# Side-chain choices in a minibinder against Cmr5

The target is the CRISPR type III-B/RAMP module-associated protein Cmr5.

Target sequence: MKTAHEKLASGRWQKLGLCEQLGNIGSEVNRVLHWKDKNKKNFENAVVRTLELFDLTLKDKRWQGRLREVARAREVFLDAVLGDKEYKTSLKDLERYFFYFAYCARQKSSCSES

Starting binder: GKTLFDYKILIFGEAFIISNALDDLADILADYFNTKGGKKSEELKEDIVNELEYITDNTKKLITFISEYFEKKGDLEMSERIKSFLN

A model of the two together, with the target as the first chain:
């Protein structure tokens, strides 16, 4: 199975606005939730892909003023996946957070033009 | 309870999930079509089933959220019409 990094390394990621990138991260968080306790291989693959997408967004210089929020979301995601319970935010809460950006990606004036 | 705006967020979230899952299914199918059998072919068959299950589950969620949106909006005819896709 291809990693998200391999699929998106061709430059497609840099053509996406921030809301689209965050929406795609949300899709992978949903896969993590779906396969958690159902299929260990699929769960672990989804975790890796989620982290790869976070890293791609964090490297995108267009978002320099907003990278702190994204970096914190990545930190919270790792805490939720590793089960350390350092944060009270669940994977479900993160999914809901990212769903907002999926909505924004379809709005002409909110996120797609940043 | 959920607002009309909450339903819009949930609907677009599910649509994004389904779109990405369809892209992944296409990749799995392409790999399967290029595999000549054996253990790899059997693993890809299982990946096809798993991805279809995932797509089906999220499609049902999307249909449910759309139906509930129309119910909340007061359009019960549209709500029931959309819900009928779950049968």
């Amino acid at each position: 199975m291809k990693t998200a990094h391999e699929k998106l390394a061709s430059g497609r990621w840099q053509k996406l606005g921030l809301c689209e990138q965050l929406g795609n991260i949300g899709s992978e968080v949903n896969r993590v939730l779906h396969w958690k306790d159902k299929n260990k291989k699929n769960f672990e693959n989804a975790v890796v892909r989620t982290l790869e997408l976070f890293d791609l967004t964090l490297k995108d210089k267009r978002w320099q003023g907003r990278l702190r929020e994204v970096a914190r979301a990545r930190e919270v995601f790792l805490d939720a996946v590793l089960g350390d319970k350092e944060y009270k935010t669940s994977l479900k809460d993160l999914e809901r957070y990212f769903f907002y950006f999926a909505y924004c990606a379809r709005q002409k004036s909110s996120c797609s033009e940043s | 309870g959920k607002t009309l705006f909450d339903y819009k967020i949930l609907i677009f979230g599910e649509a994004f999930i389904i779109s990405n899952a369809l892209d992944d299914l296409a990749d799995i199918l392409a790999d399967y079509f290029n595999t000549k059998g054996g253990k790899k072919s059997e693993e890809l068959k299982e990946d096809i089933v798993n991805e279809l299950e995932y797509i089906t589950d999220n499609t049902k969620k999307l249909i449910t959220f759309i139906s509930e949106y129309f119910e909340k909006k007061g359009d019960l005819e549209m709500s029931e019409r959309i819900k009928s896709f779950l049968n």

All structures and outcomes here are computed, so each shift in binding is a prediction rather than a measurement.

## The target's aromatic surfaces

G13V, in the binder's first helix, is predicted to bind worse than the starting design, which remains the current lead. Glycine only grazes target F99 and A102. Valine rests against F99, but binder I9 and L10 lose that ring, and I9 also loses target Y100. The added bulk seems to disturb its neighbours' packing.

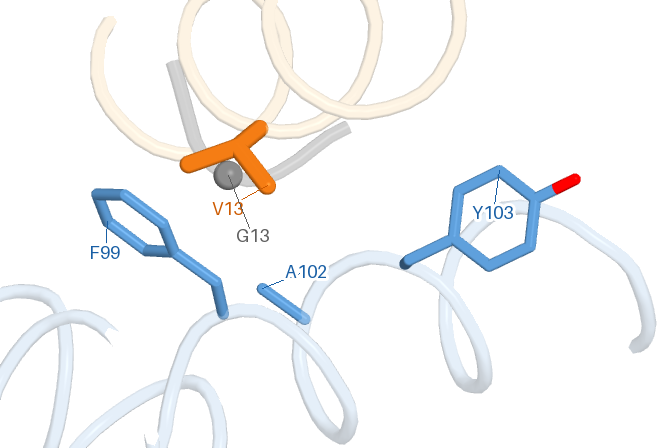
G13V near target F99, A102 and Y103, with the old side chain gray, the new one orange and target residues blue. These views use one predicted model apiece and draw its polar contacts as dashes; only those that persist from model to model count as bonds in the text.

N50L, in the second helix, strengthens the modelled interaction and is carried forward. Both side chains lie against target W35, but a nonpolar leucine probably suits the broad indole ring better than a polar amide does.

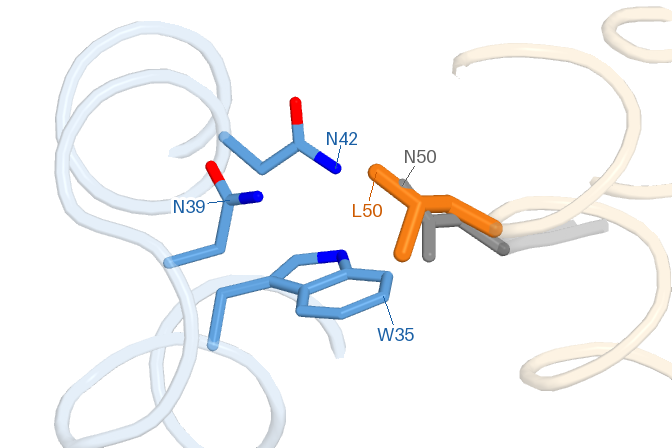
N50L with target W35, N39 and N42.

K8M, in the first helix, leaves predicted binding about the same and is not kept. Lysine and methionine both touch target Y103, suggesting that a long, flexible chain serves here with or without a charge.

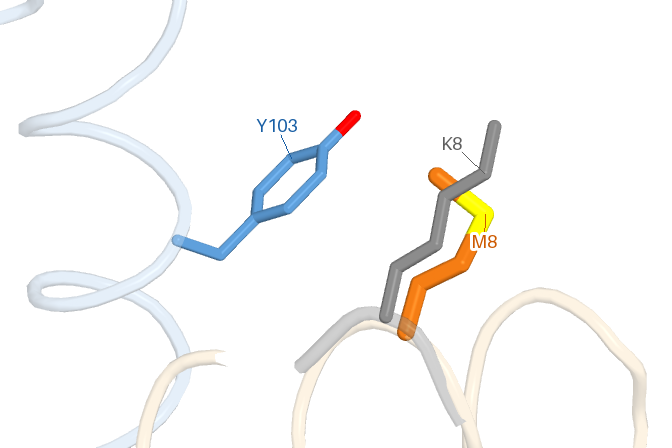
K8M beside target Y103.

With Y54Q, in the second helix, the modelled interaction gets far weaker, so tyrosine stays. It hydrogen-bonds to target N30 and lies against R31 and H34. Glutamine keeps these contacts and adds a hydrogen bond to R31, so the contacts alone do not explain the loss. A broad, rigid ring may cover this surface better.

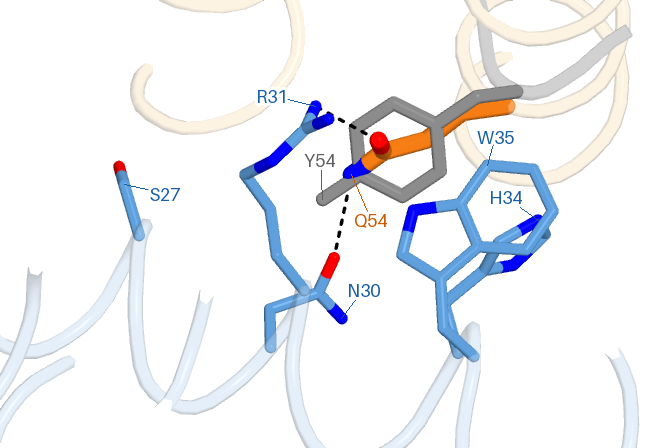
Y54Q among target N30, R31, H34 and W35.

The first-helix variant I9D is predicted to bind worse and is set aside. Isoleucine nestles among target R96, F99, Y100 and Y103. Aspartate forms a salt bridge with R96 but loses Y103, and the bridge probably cannot repay the cost of drawing a charge out of water into an aromatic patch.

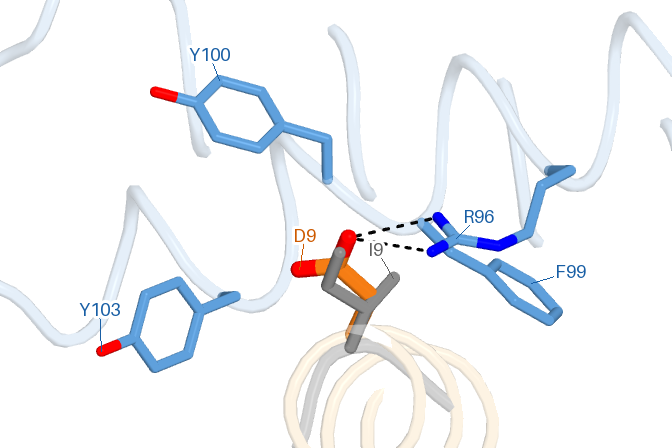
I9D with target R96, F99, Y100 and Y103.

## The target surface at G23 and the charges around R31

The first-helix variant F16L is predicted to bind better and becomes the current lead. Phenylalanine touches target E20, G23, N24 and A102, whereas leucine here touches only G23. Wider contact need not mean a better fit, and the ring may be too bulky for this space.

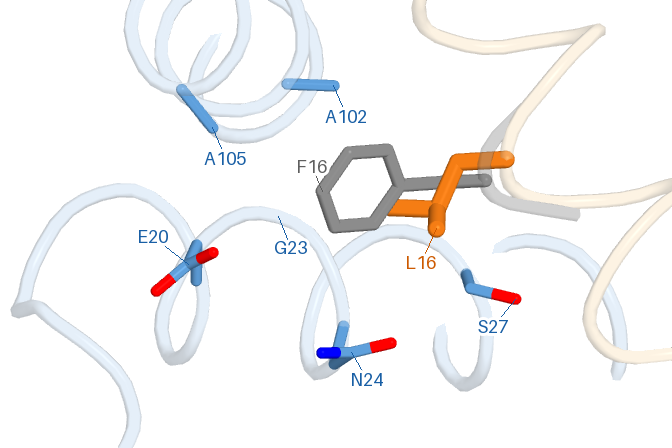
F16L facing target E20, G23, N24 and A102.

D24S, further along that helix, makes little difference to predicted binding, and aspartate is retained. It forms salt bridges with target K7, R31 and R49 but also sits near the negative E28. Serine merely brushes R31. Relief from that repulsion may offset the lost attractions.

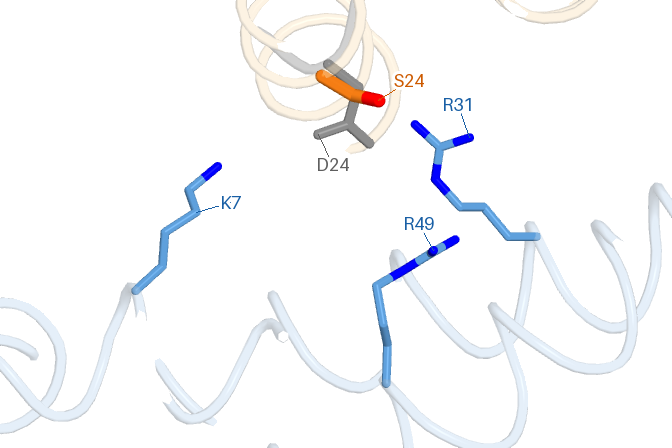
D24S near target K7, R31 and R49.

E51R, in the second helix, greatly weakens the modelled interaction and is dropped. Glutamate makes a salt bridge with target R31, whereas arginine puts a positive charge near R31 and R49, probably turning attraction into repulsion. Binder F12 also loses contact with target A102.

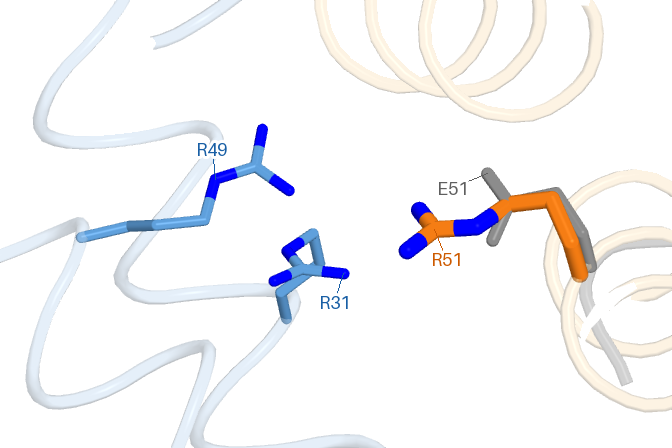
E51R beside target R31 and R49.

For L16Y, predicted binding is worse, so leucine stays. Tyrosine extends this first-helix contact from target G23 to N24 and A102, much as phenylalanine did. Both rings fare worse than leucine, which supports a preference for a smaller aliphatic group.

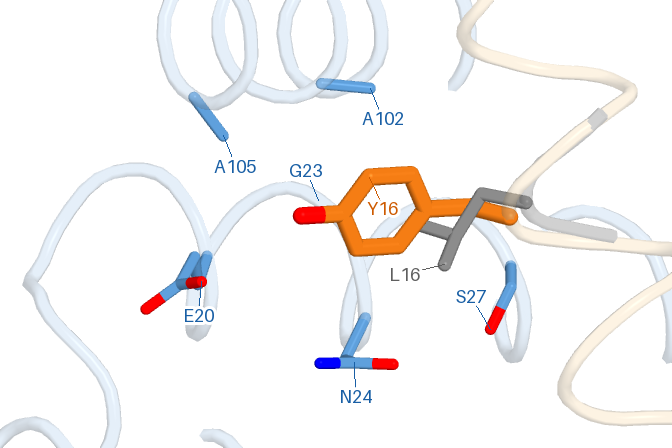
L16Y with target G23, N24 and A102.

E51D is predicted to bind far worse, leaving the current lead unchanged. Aspartate still pairs with target R31, although binder F12 again loses target A102. Charge alone is evidently insufficient: glutamate's extra methylene may let the bridge form without pulling the binder out of position.

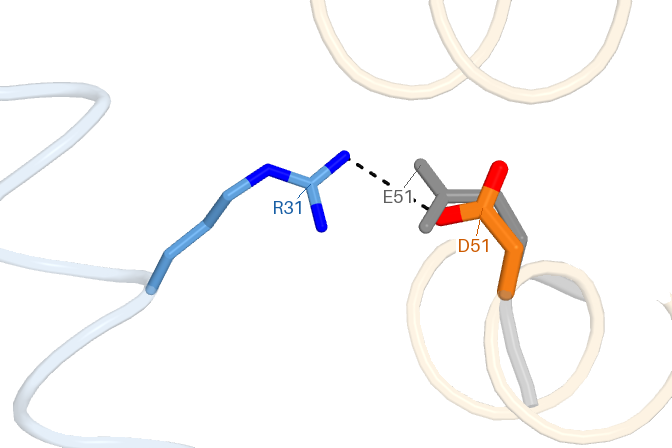
E51D next to target R31.

## Along the binder's first helix

With I9T, the modelled interaction holds about steady, and the change is not adopted. Threonine preserves the contacts with target F99, Y100 and Y103, while binder L10 gains one with target R96. Set beside I9D, this suggests that the site accepts some polarity in an uncharged side chain branched like isoleucine.

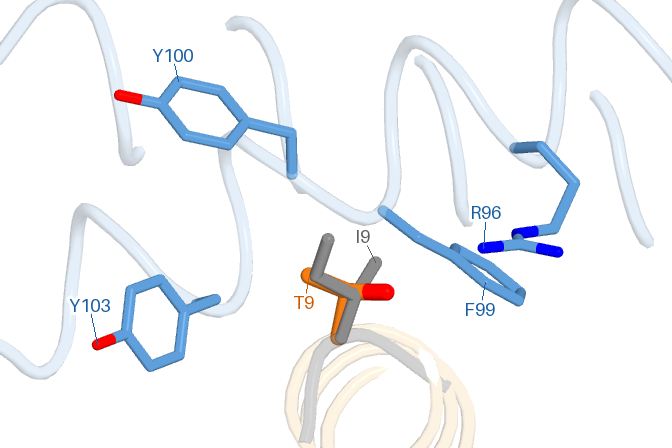
I9T among target R96, F99, Y100 and Y103.

I17V makes the modelled interaction stronger and joins N50L and F16L in the current lead. Valine meets the same target residues as isoleucine: S27, N30 and F99. Elsewhere, binder E14 comes near the like-charged target E95, and binder F12 loses target A102, so that contact appears dispensable. Neither shift explains the gain, though the shorter side chain may sit more comfortably.

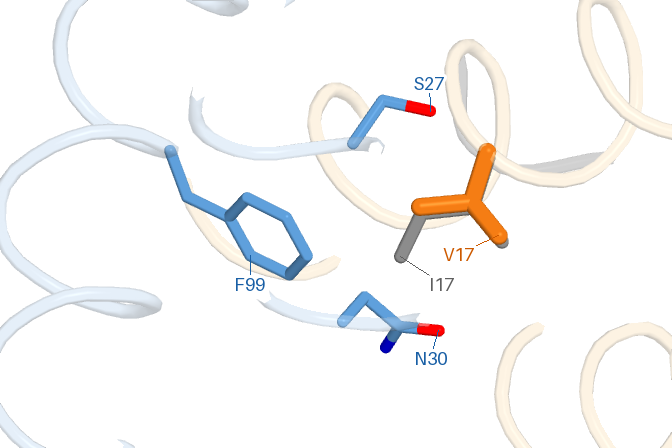
I17V facing target S27, N30 and F99.

L16Y, now in the presence of V17, is again predicted to bind worse and is discarded. Leucine touches target G23 and N24, and tyrosine adds A102. Binder D27 gains a salt bridge to target K2, while binder D47 loses one to target K41. Shortening the neighbouring residue apparently does not make room for a ring.

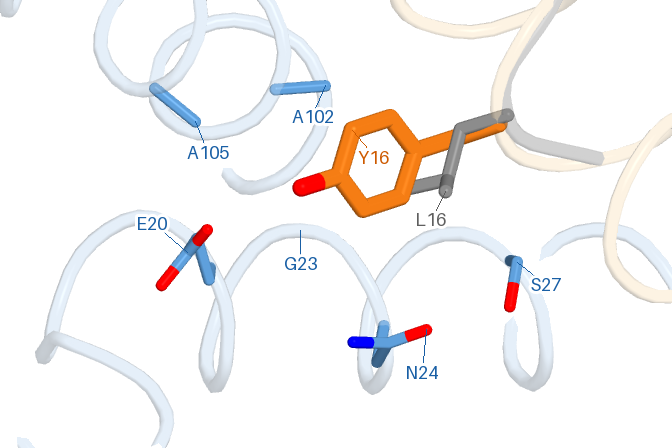
L16Y near target G23, N24, S27 and A102.

## Around target N30, H34 and E95

K61Y, in the second helix, has no clear effect on predicted binding and is left out. Neither side chain makes a lasting contact with the target, which probably explains why such different chemistry matters so little.

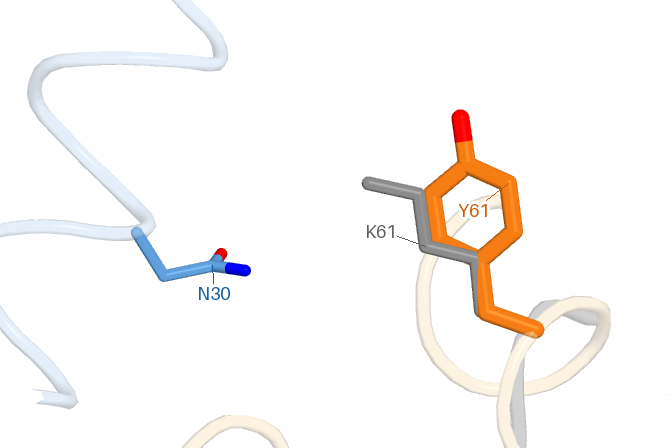
K61Y with target N30.

The first-helix variant E14R is predicted to bind about as well as the current lead, which keeps glutamate. E14 hydrogen-bonds to target N30 but lies near the negative E95. Arginine gives up the hydrogen bond and forms a salt bridge with E95, and the effects may cancel.

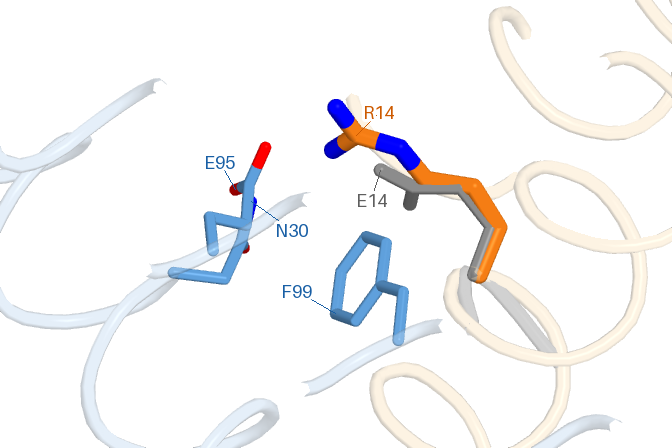
E14R near target N30, E95 and F99.

After L10M, one turn away, the modelled interaction is essentially unchanged, so leucine remains. It only skims target R96 and F99. Methionine settles against F99, but closer contact from this position seems to add little.

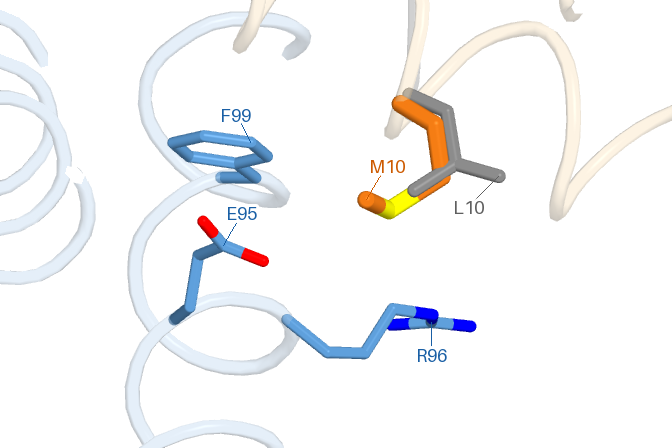
L10M beside target E95, R96 and F99.

D57S, in the second helix, leaves predicted binding roughly level and is not carried forward. Aspartate rests on target H34, which serine scarcely reaches, and the salt bridge from binder D47 to target K41 also disappears. Neither contact appears essential.

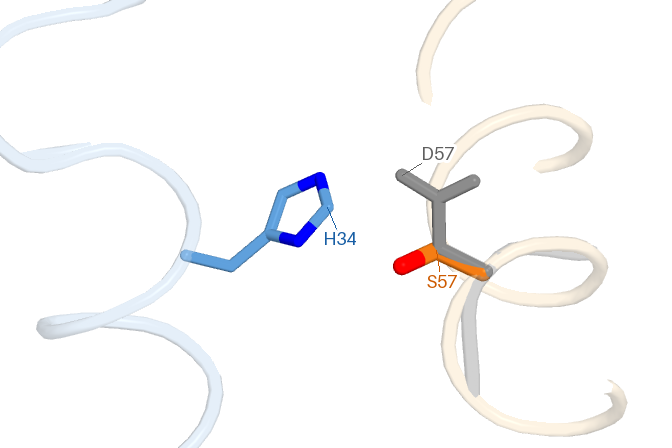
D57S next to target H34.

With G13L, the modelled interaction becomes much weaker, and glycine stays. Where glycine lightly touches target F99 and A102, leucine presses against E95 and F99. Binder L16 gains target S27 and binder E14 moves clear of target E95, but binder I9 and V17 lose target Y100 and F99, respectively. As with valine here, the side chain probably wedges the first helix out of its close fit.

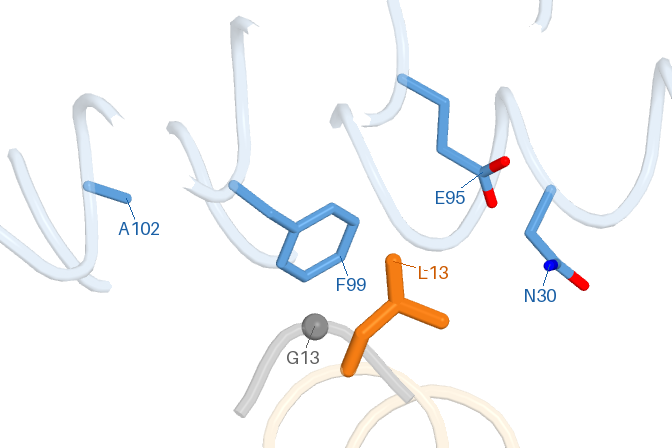
G13L among target N30, E95, F99 and A102.

## The interface as a whole

The best design of the series combines F16L, I17V and N50L, and it is predicted to bind far better than the starting design.

Final binder: GKTLFDYKILIFGEALVISNALDDLADILADYFNTKGGKKSEELKEDIVLELEYITDNTKKLITFISEYFEKKGDLEMSERIKSFLN

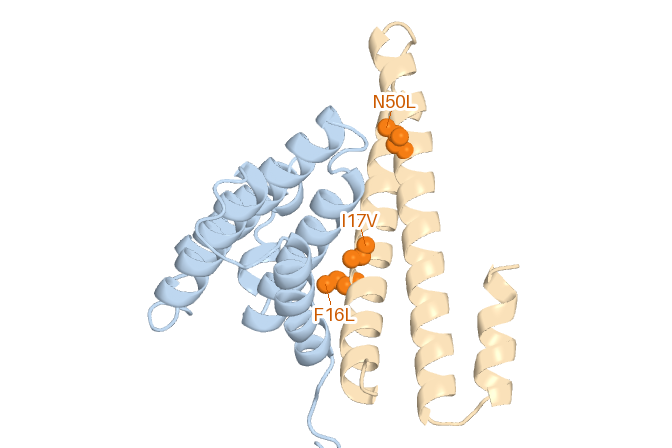
The final complex, with the target pale blue, the binder pale orange and the side chains changed by F16L, I17V and N50L as orange spheres.

The predictions favor a first helix that lies close against Cmr5. On the binder, this means glycine at 13, leucine at 16 and a compact valine at 17, with an uncharged, branched residue at 9 facing target F99, Y100 and Y103. On the second helix, they favor leucine at 50 against target W35, glutamate at 51 reaching target R31, and tyrosine at 54 across target N30, R31 and H34.

Binder positions 8, 10, 14, 24, 57 and 61 each tolerate the one alternative tried. The changes to avoid, according to the models, are added bulk at 13, an aromatic ring at 16, a negative charge at 9, a shorter or positive side chain at 51, and glutamine in place of the ring at 54.